# Reshaping a nanobody against rice thioredoxin Y

The target is the thioredoxin domain of chloroplastic thioredoxin Y from Oryza sativa subsp. japonica: VQAKKQTFSSFDELLEKSEKPVLVDFYATWCGPCQYMVPILQEVSEKLGDKIQVVKIDTEKYTSIANRYQIEALPTFIIFKNGKPCHRFEGALPANQLIQQIESALE

The starting binder is a nanobody (VHH) of 124 residues: QVQLVESGGGLVQPGGSLRLSCAASGFTFSDYDMNWVRQPPGKGLEWVSAIDRNGKDTYYADSVEGRFTIIRDNDKKMVYLQMTSLKTEDTAVYYCARVKYDDDTGTITMKAPEGQGTQVTVSS

Modelled complex:
């Protein structure tokens, strides 16, 4: 599953319209740990796709979004429920740990 | 207070050489992998090179492999980038950046560049 690249207004619209929680992966192409997450996010999206939407934001292209959420380390994950951030964590991690973070946030 | 101070940039002709330095302080330098990233004029950051915390393994972007060499000195808390056969496409502000392995959580985090960078200009 490919995460969508988003403009600023498209990102706000996606959060507003999403009926599911949204996991946002803030990343950069220069970030080695971010690259490890690519296959992991695909696995998680396949396993949990009916429960969560996965979106990736390139912090080099969408600097105003990255600044709004004060992204200072990569990767940073924020889970949004009903358009509002409800869970935030940093760092590349294995699929089972990412699933734990997501499931904790969905309760 | 964490500081990364880049230096050694300058104006050089195509085919020339430069050696960049990154002086680190305020953190346990030997616990971190170190990276060079660069920002070409009017563009975003791109990855250049990495060296693991013990200095054993080095990695390079395809565009610089064979021309650039990353080196670290844990005693002096320094990272260097030896650049040869420079091309106009290498013109950029160069930054060093650190990668933390958190053994307690098992996570790997790369910090955004923390220094002012050093300008490299390759022009005839």
């Amino acid at each position: 599953v490919q995460a969508k690249k988003q403009t600023f207004s498209s990102f706000d619209e996606l959060l507003e319209k999403s009926e599911k929680p949204v996991l946002v992966d803030f990343y950069a192409t220069w970030c080695g740990p971010c690259q490890y997450m690519v296959p992991i996010l695909q696995e998680v999206s396949e396993k949990l796709g009916d429960k969560i939407q996965v979106v990736k934001i390139d912090t080099e292209k969408y600097t105003s979004i990255a600044n709004r959420y004060q992204i200072e380390a990569l990767p940073t994950f924020i889970i949004f429920k009903n358009g509002k951030p409800c869970h935030r964590f940093e760092g590349a991690l294995p699929a089972n740990q990412l699933i734990q973070q997501i499931e904790s946030a969905l309760e | 207070q964490v500081q990364l101070v880049e230096s050694g940039g300058g104006l050089v002709q195509p085919g020339g050489s430069l050696r960049l330095s990154c002086a680190a302080s305020g953190f346990t330098f030997s616990d971190y992998d170190m990276n060079w990233v660069r920002q070409p004029p009017g563009k975003g950051l791109e990855w250049v090179s990495a060296i693991d915390r013990n200095g054993k393994d080095t990695y390079y972007a395809d565009s610089v492999e064979g021309r650039f060499t990353i080196i670290r000195d844990n005693d002096k808390k320094m990272v260097y980038l030896q650049m040869t056969s420079l091309k106009t496409e290498d013109t950029a502000v160069y930054y060093c950046a650190r990668v933390k392995y958190d053994d307690d959580t098992g996570t790997i985090t790369m910090k955004a560049p923390e220094g002012q960078g050093t300008q490299v200009t390759v022009s005839s």

The site on the target spans T29, W30, C31, G32, P33 and Q35, the loop residues E60 and E72 to P75, a strand and loop from F89 to L93, and the helix residues Q97 and Q101.

Nothing here has been assayed, so every structure and every effect on binding is a model's prediction. Residues are numbered sequentially along each chain, without an antibody scheme. Each step changes the current lead, the best binder so far, and is compared with it.

## Step 1: P to L at position 113

What does a flexible leucine do in place of the proline at the end of CDR3, the binder's third variable loop? It is predicted to diminish binding. Neither version docks reliably, so contacts cannot explain the difference.

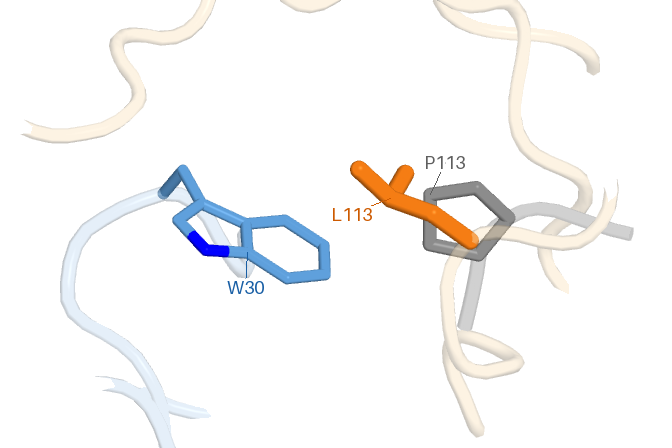
P to L at position 113 is shown near target W30, with the old side chain gray, the new one orange and the target's residues blue. Only one of the repeated predictions is pictured each time, with dashes for its possible hydrogen bonds; a bond that most other predictions lack is treated as absent in the text.

## Step 2: V to L at position 99, T to I at 105, T to Y at 109

How does CDR3 fare with a bulkier leucine, isoleucine and tyrosine? Predicted binding is weaker. Nonpolar surface generally helps when it has a matching patch to lie against, and this variant still finds no settled position on the target.

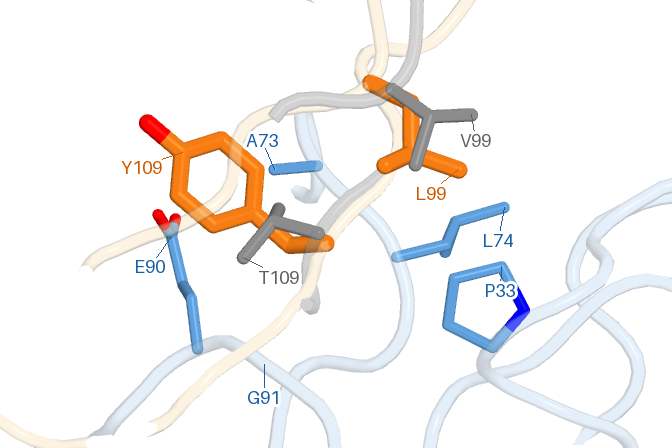
T to Y at position 109 and V to L at 99 appear with target P33, A73, L74, E90 and G91.

## Step 3: T to V at position 107

What if this CDR3 threonine trades its hydroxyl for a methyl group? The change is computed to be unfavorable. Valine keeps the branched shape and removes the polarity, but no dependable binding mode emerges to show why that matters.

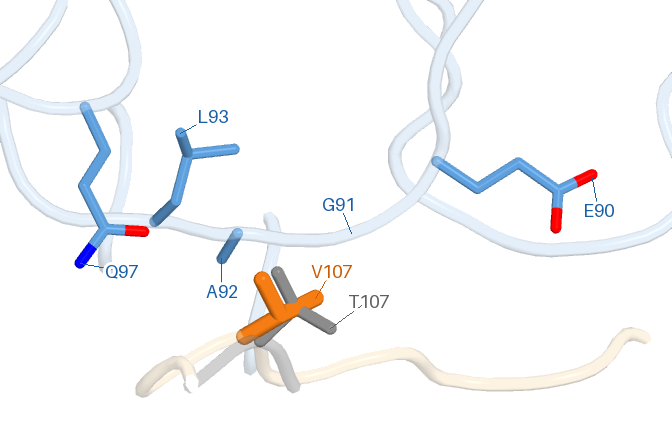
T to V at position 107 is drawn beside target E90 to L93 and Q97.

## Step 4: T to I at position 107

And how does the larger isoleucine do in the same place? It brings a predicted loss too. The binder's placement stays uncertain, and the starting design remains the current lead.

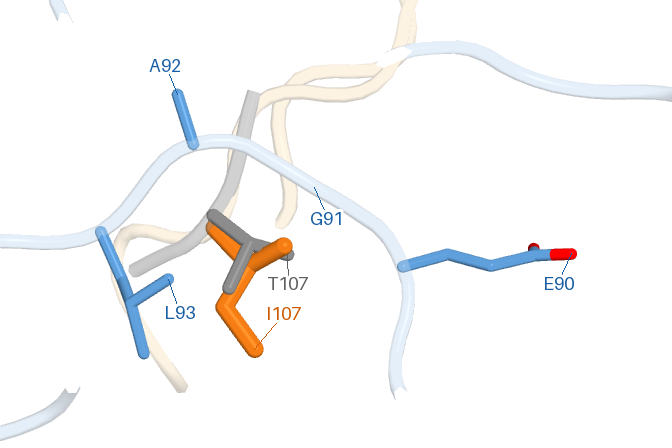
T to I at position 107 is drawn beside target E90 to L93.

## Step 5: K to W at position 111, A to D at 112

What follows when CDR3 gives up a positive charge for an aromatic ring and adds an acid next door? The variant is predicted to bind worse. With no trustworthy complex, the loss cannot be traced to either change.

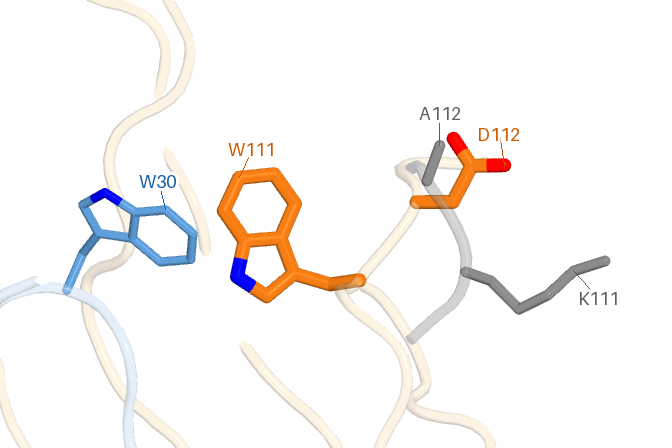
K to W at position 111 and A to D at 112 appear near target W30, with the old binder laid onto the new pose.

## Step 6: I to L at position 108

Does it matter where this CDR3 side chain branches? Here it brings a large predicted gain. The binder now docks convincingly, with its L108 resting against target P33 and forming a backbone-to-backbone hydrogen bond with target A92.

Isoleucine branches right beside the main chain, and leucine one carbon farther out. That may make it easier to pair backbones while covering the proline ring, although the earlier design offers no reliable structure for comparison. L108 is carried forward.

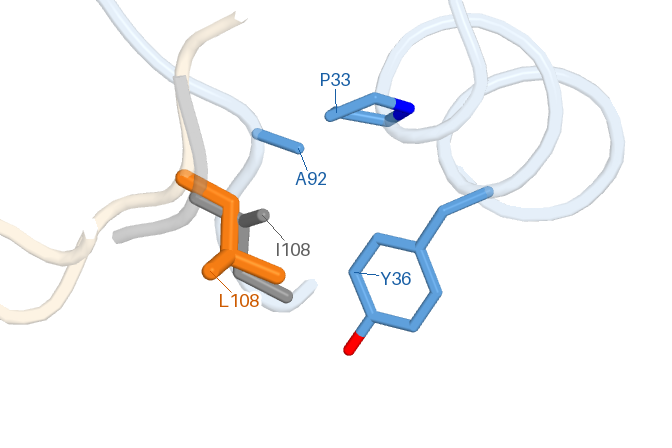
I to L at position 108 is shown with target P33, Y36 and A92.

## Step 7: T to M at position 107, A to R at 112

What do two longer side chains, methionine and arginine, do to this interface? Together they are predicted to boost binding. Binder M107 gives up threonine's hydrogen bond to the backbone of target E90 but still lies against G91 and L93. Binder R112 keeps alanine's contact with target W30 and adds a salt bridge to E60, while binder P113 now meets that tryptophan too.

Arginine plausibly suits the spot because its long stem can lie along a ring while its charged tip reaches an acid. Neither change is tested alone, and both join the current lead.

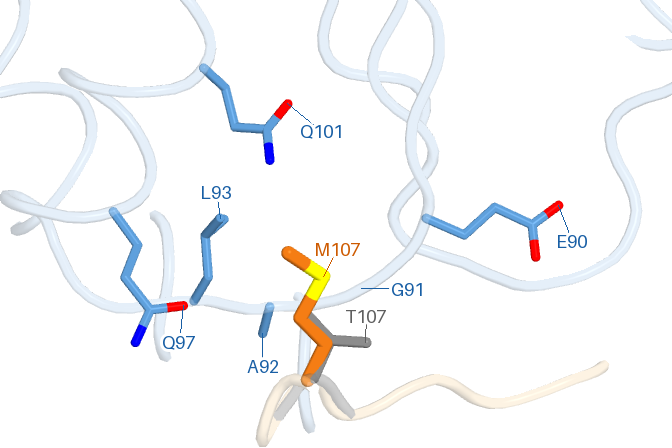
T to M at position 107 appears with target E90 to L93, Q97 and Q101.

## Step 8: L to V at position 108, K to R at 111

How does a shorter valine combine with a swap of lysine for arginine? The result is a predicted loss. Binder V108 retains target P33 and the backbone bond to A92 but misses Y36, which leucine reaches in the current lead. Binder R111 gains a salt bridge to target E72.

Despite other new CDR3 contacts, the binder's framework residues V37, L45 and W47 lose contacts with target W30, T29 and G32, respectively. One reading is that the binder shifts, at a cost the salt bridge cannot repay.

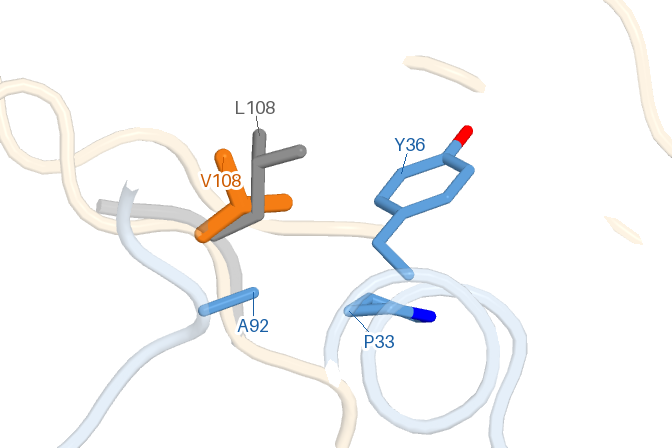
L to V at position 108 is shown with target P33, Y36 and A92.

## Step 9: N to F at position 35, Y to A at 59, P to L at 113

What happens with a ring added at the end of CDR1, another removed at the edge of CDR2, and leucine replacing the CDR3 proline? Predicted binding is far weaker, and the docking becomes unreliable. In the current lead, binder N35 and Y59 only graze target G32 and Y36, while binder P113 rests on target W30. Phenylalanine may crowd the interface, or losing proline may loosen the loop, but the effects cannot be separated.

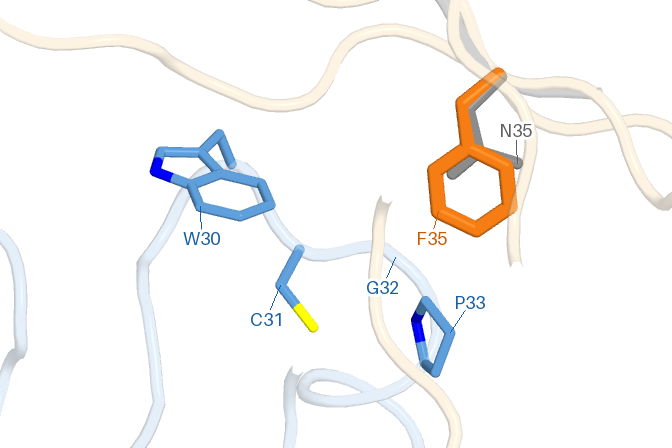
N to F at position 35 appears with target W30 to P33, the variant laid onto the earlier design's pose.

## Step 10: Y to V at position 59, L to I at 108

What comes of shrinking the tyrosine and restoring the original isoleucine? The pair is computed to be strongly unfavorable. Binder V59 makes no lasting contact, and binder I108 keeps target P33 and A92 but loses Y36. Binder T109 picks up target L74, yet the same framework contacts vanish as in step 8. The resemblance suggests that branching beside the backbone fits poorly at 108, though the tyrosine's removal may contribute.

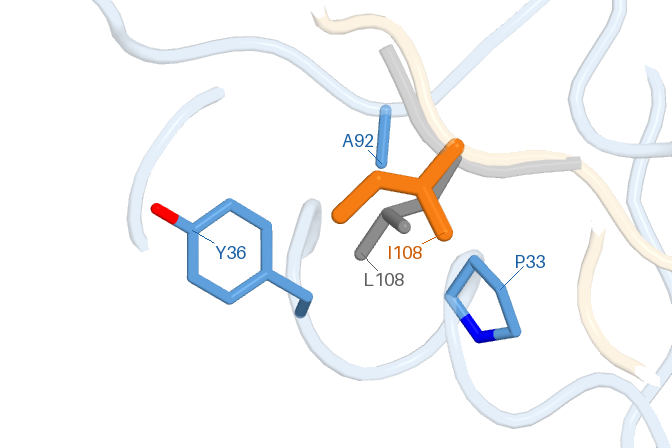
L to I at position 108 is shown with target P33, Y36 and A92.

## Step 11: D to N at position 57, M to T at 107, L to I at 108

What if CDR2 loses a charge while 107 and 108 revert to their starting residues? This is predicted to diminish binding. Binder position 57 has no stable contact either way. Binder T107 touches target G91 but not L93, and binder I108 leans on target A92 while letting go of Y36. Binder T109 gains target L74 as binder V37 leaves target W30. Poorer coverage of these nonpolar patches may account for the loss.

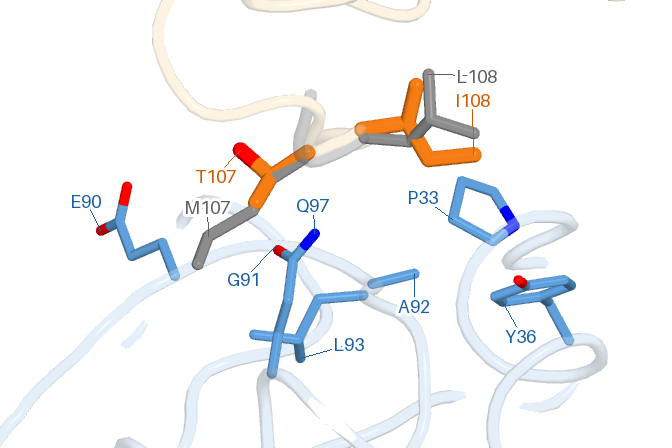
L to I at position 108 and M to T at 107 appear with target P33, Y36, E90 to L93 and Q97.

## Step 12: Y to F at position 59, T to L at 109, K to Y at 111

How do three less polar side chains perform? The design is predicted to bind worse. Binder L109 adds target L74 and G91 to threonine's contacts with A73 and E90. Binder Y111 stays on target A73, and binder F59 loses its faint touch on the target.

New hydrogen bonds form from binder T105 and R112, but binder L45, W47 and V99 lose their holds on target T29, G32 and P33. Gains on one side of the site seem to come at the other's expense.

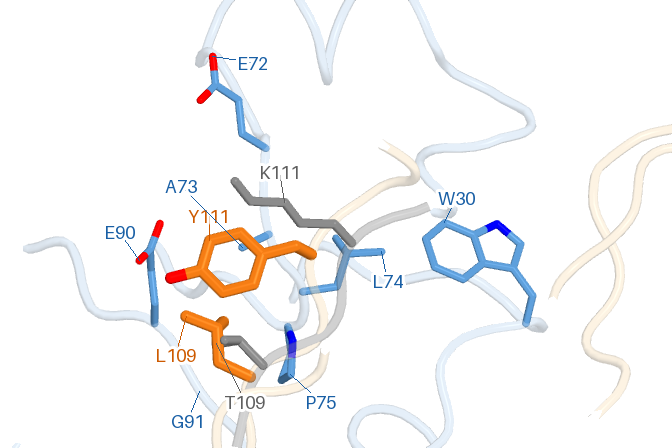
T to L at position 109 and K to Y at 111 appear with target W30, E72 to P75, E90 and G91.

## Step 13: T to Y at position 109, K to D at 111, R to M at 112

What if CDR3 takes on a tyrosine and exchanges two positive residues for aspartate and methionine? A large predicted loss follows, with no credible complex. Methionine cannot reproduce binder R112's salt bridge to target E60. Aspartate replaces a lysine that sits on target A73, so repulsion from the neighboring E72 is also plausible, as is crowding by the tyrosine.

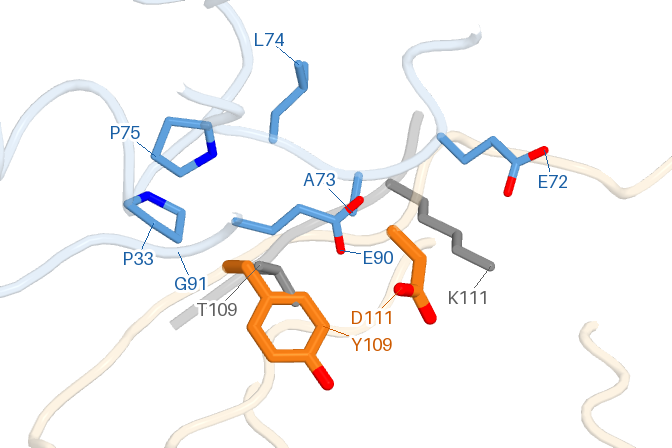
T to Y at position 109 and K to D at 111 appear with target P33, E72 to P75, E90 and G91.

## Step 14: L to V at position 108, R to L at 112

Can valine and leucine stand in for leucine and arginine? They are predicted to diminish binding sharply, and the binder no longer settles in place. Leucine at 112 could in principle cover target W30, but it offers no charge to E60. That may compound a poorer fit of valine against target P33 and Y36.

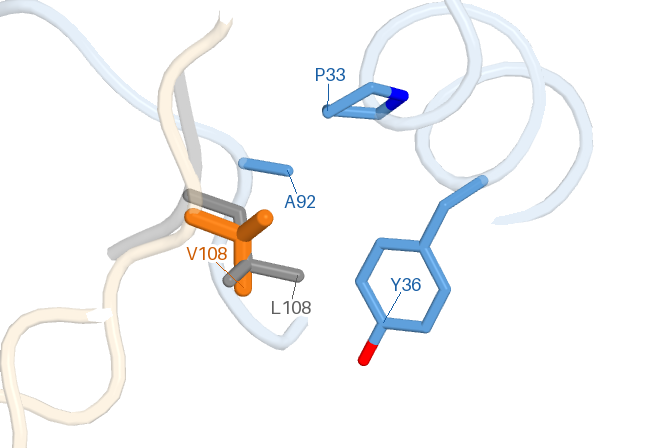
L to V at position 108 is drawn beside target P33, Y36 and A92.

## Step 15: G to H at position 106, R to Q at 112

How does a polar but neutral glutamine do, alongside histidine in place of glycine? Predicted binding is much weaker. Binder H106 only brushes target A92, as glycine does. Binder Q112 still lies on target W30, but the E60 salt bridge is gone. Binder V37 and P113 also leave that tryptophan, and binder L45 loses its bond to target T29. This points to a role for the charge, although losing glycine's flexibility could matter too.

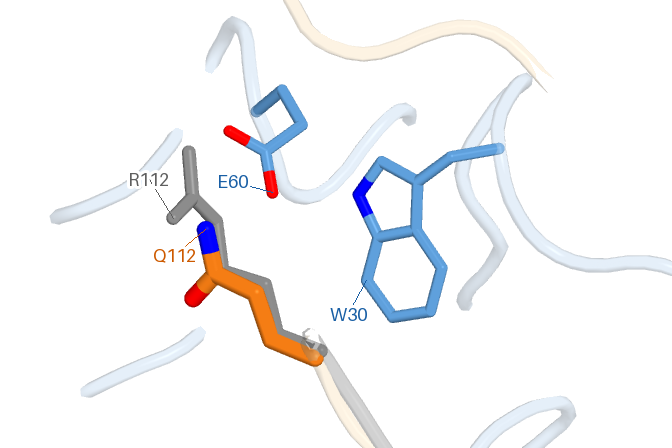
R to Q at position 112 is shown with target W30 and E60.

## Step 16: N to H at position 35

What does a histidine ring do at the end of CDR1? Predicted binding is essentially unchanged. Binder H35 sits more fully against target G32 than asparagine does, while binder V37 and L45 lose contacts with target W30 and T29. The effects appear to cancel, and the current lead keeps N35.

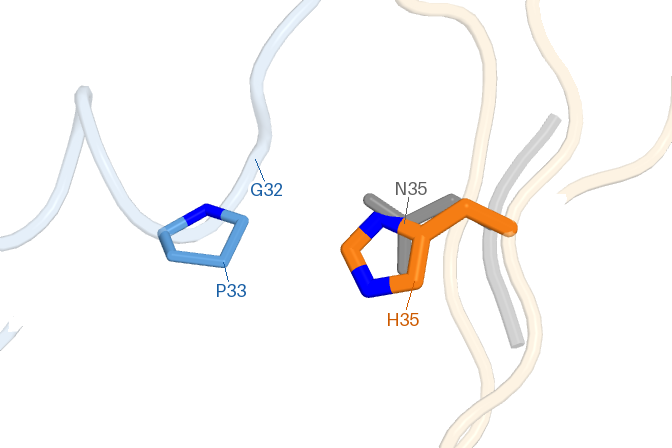
N to H at position 35 is shown with target G32 and P33.

## Step 17: M to L at position 107, M to Y at 110, P to A at 113

What results from replacing both CDR3 methionines and the proline? The combination is computed to be highly unfavorable and has no dependable docking. In the current lead, binder M110 nestles against target W30, C31 and P33 while its backbone bonds to that of target L74. A rigid tyrosine may not fit where flexible methionine does. The other changes also put contacts with target G91, L93 and W30 at risk.

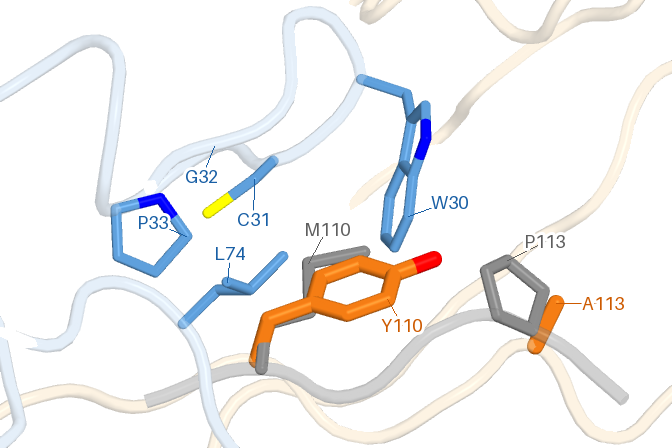
M to Y at position 110 and P to A at 113 appear with target W30 to P33 and L74.

## Step 18: Y to L at position 59, M to L at 110, R to K at 112

What if the changes preserve broad chemistry, with two hydrophobic leucines and a positive lysine? The variant is predicted to bind far worse, and its placement becomes uncertain. Branched leucine may not follow methionine's path among target W30, C31 and P33. Lysine is shorter than arginine and lacks its flat tip, so it may serve target W30 and E60 less well. Neither idea is isolated from the other or from the change at 59.

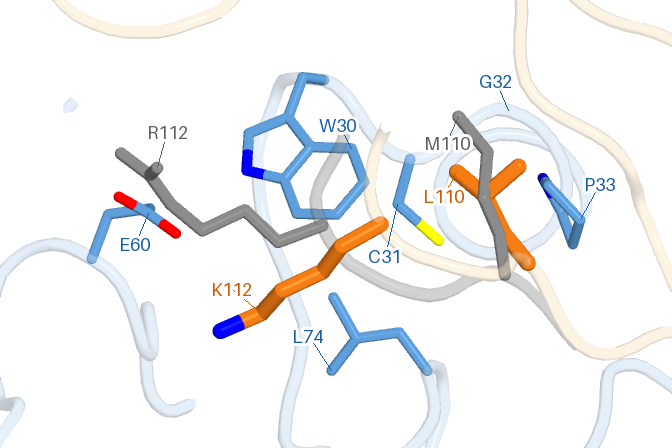
M to L at position 110 and R to K at 112 appear with target W30 to P33, E60 and L74.

## Step 19: N to D at position 54, M to Y at 107, K to R at 111

How does an acid in CDR2 combine with tyrosine and arginine in CDR3? Predicted binding is stronger. Binder Y107 keeps methionine's contacts with target G91 and L93, extends to E90, and hydrogen bonds to Q97 and Q101. Its ring can cover a surface while its hydroxyl meets polar partners, which methionine does poorly.

Binder R111 stays on target A73 and adds a salt bridge to E72, while position 54 makes no persistent contact before or after. The contacts suggest that 107 and 111 supply the gain, but their shares are unknown. All three changes are kept.

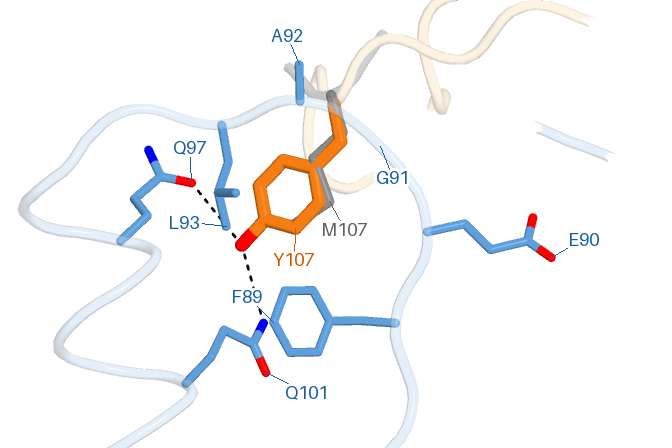
M to Y at position 107 is shown with target F89 to L93, Q97 and Q101.

## The resulting design

The best design overall comes from step 19 and is predicted to bind far better than the start, with a confidently modelled interface. It carries N to D at position 54, T to Y at 107, I to L at 108, K to R at 111 and A to R at 112.

Its sequence is: QVQLVESGGGLVQPGGSLRLSCAASGFTFSDYDMNWVRQPPGKGLEWVSAIDRDGKDTYYADSVEGRFTIIRDNDKKMVYLQMTSLKTEDTAVYYCARVKYDDDTGYLTMRRPEGQGTQVTVSS

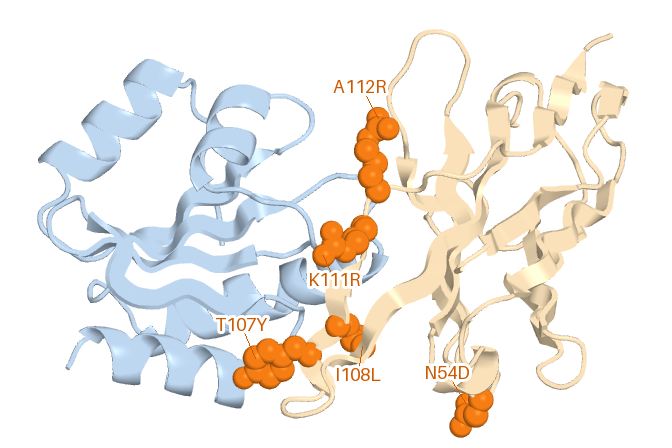
The whole final complex shows the target in pale blue and the binder in pale orange, with side chains that differ from the start as orange spheres.

## What this target wants from a binder

The predictions favor an interface carried by binder positions 107 to 113, with backbone hydrogen bonds from 108 to target A92 and from 110 to target L74. Leucine at 108, against target P33, has the clearest support because its gain comes from a single change. The other preferences are inferred from combined changes: flexible methionine at 110 against target W30, C31 and P33, and tyrosine at 107 to cover target G91 and L93 and reach Q97 and Q101.

They also favor arginine at 112 for target W30 and E60. Arginine at 111 suits target E72, though its salt bridge does not rescue step 8. Binder T109 and P113 are best left in place, as are framework V37, L45 and W47, which gather around target T29, W30 and G32.

The predictions argue against isoleucine or valine at 108, and against combinations that replace binder M110 or R112 or enlarge T109. Extra hydrophobic bulk is no help in itself, and new contacts tend not to pay when the framework loosens its hold around target W30.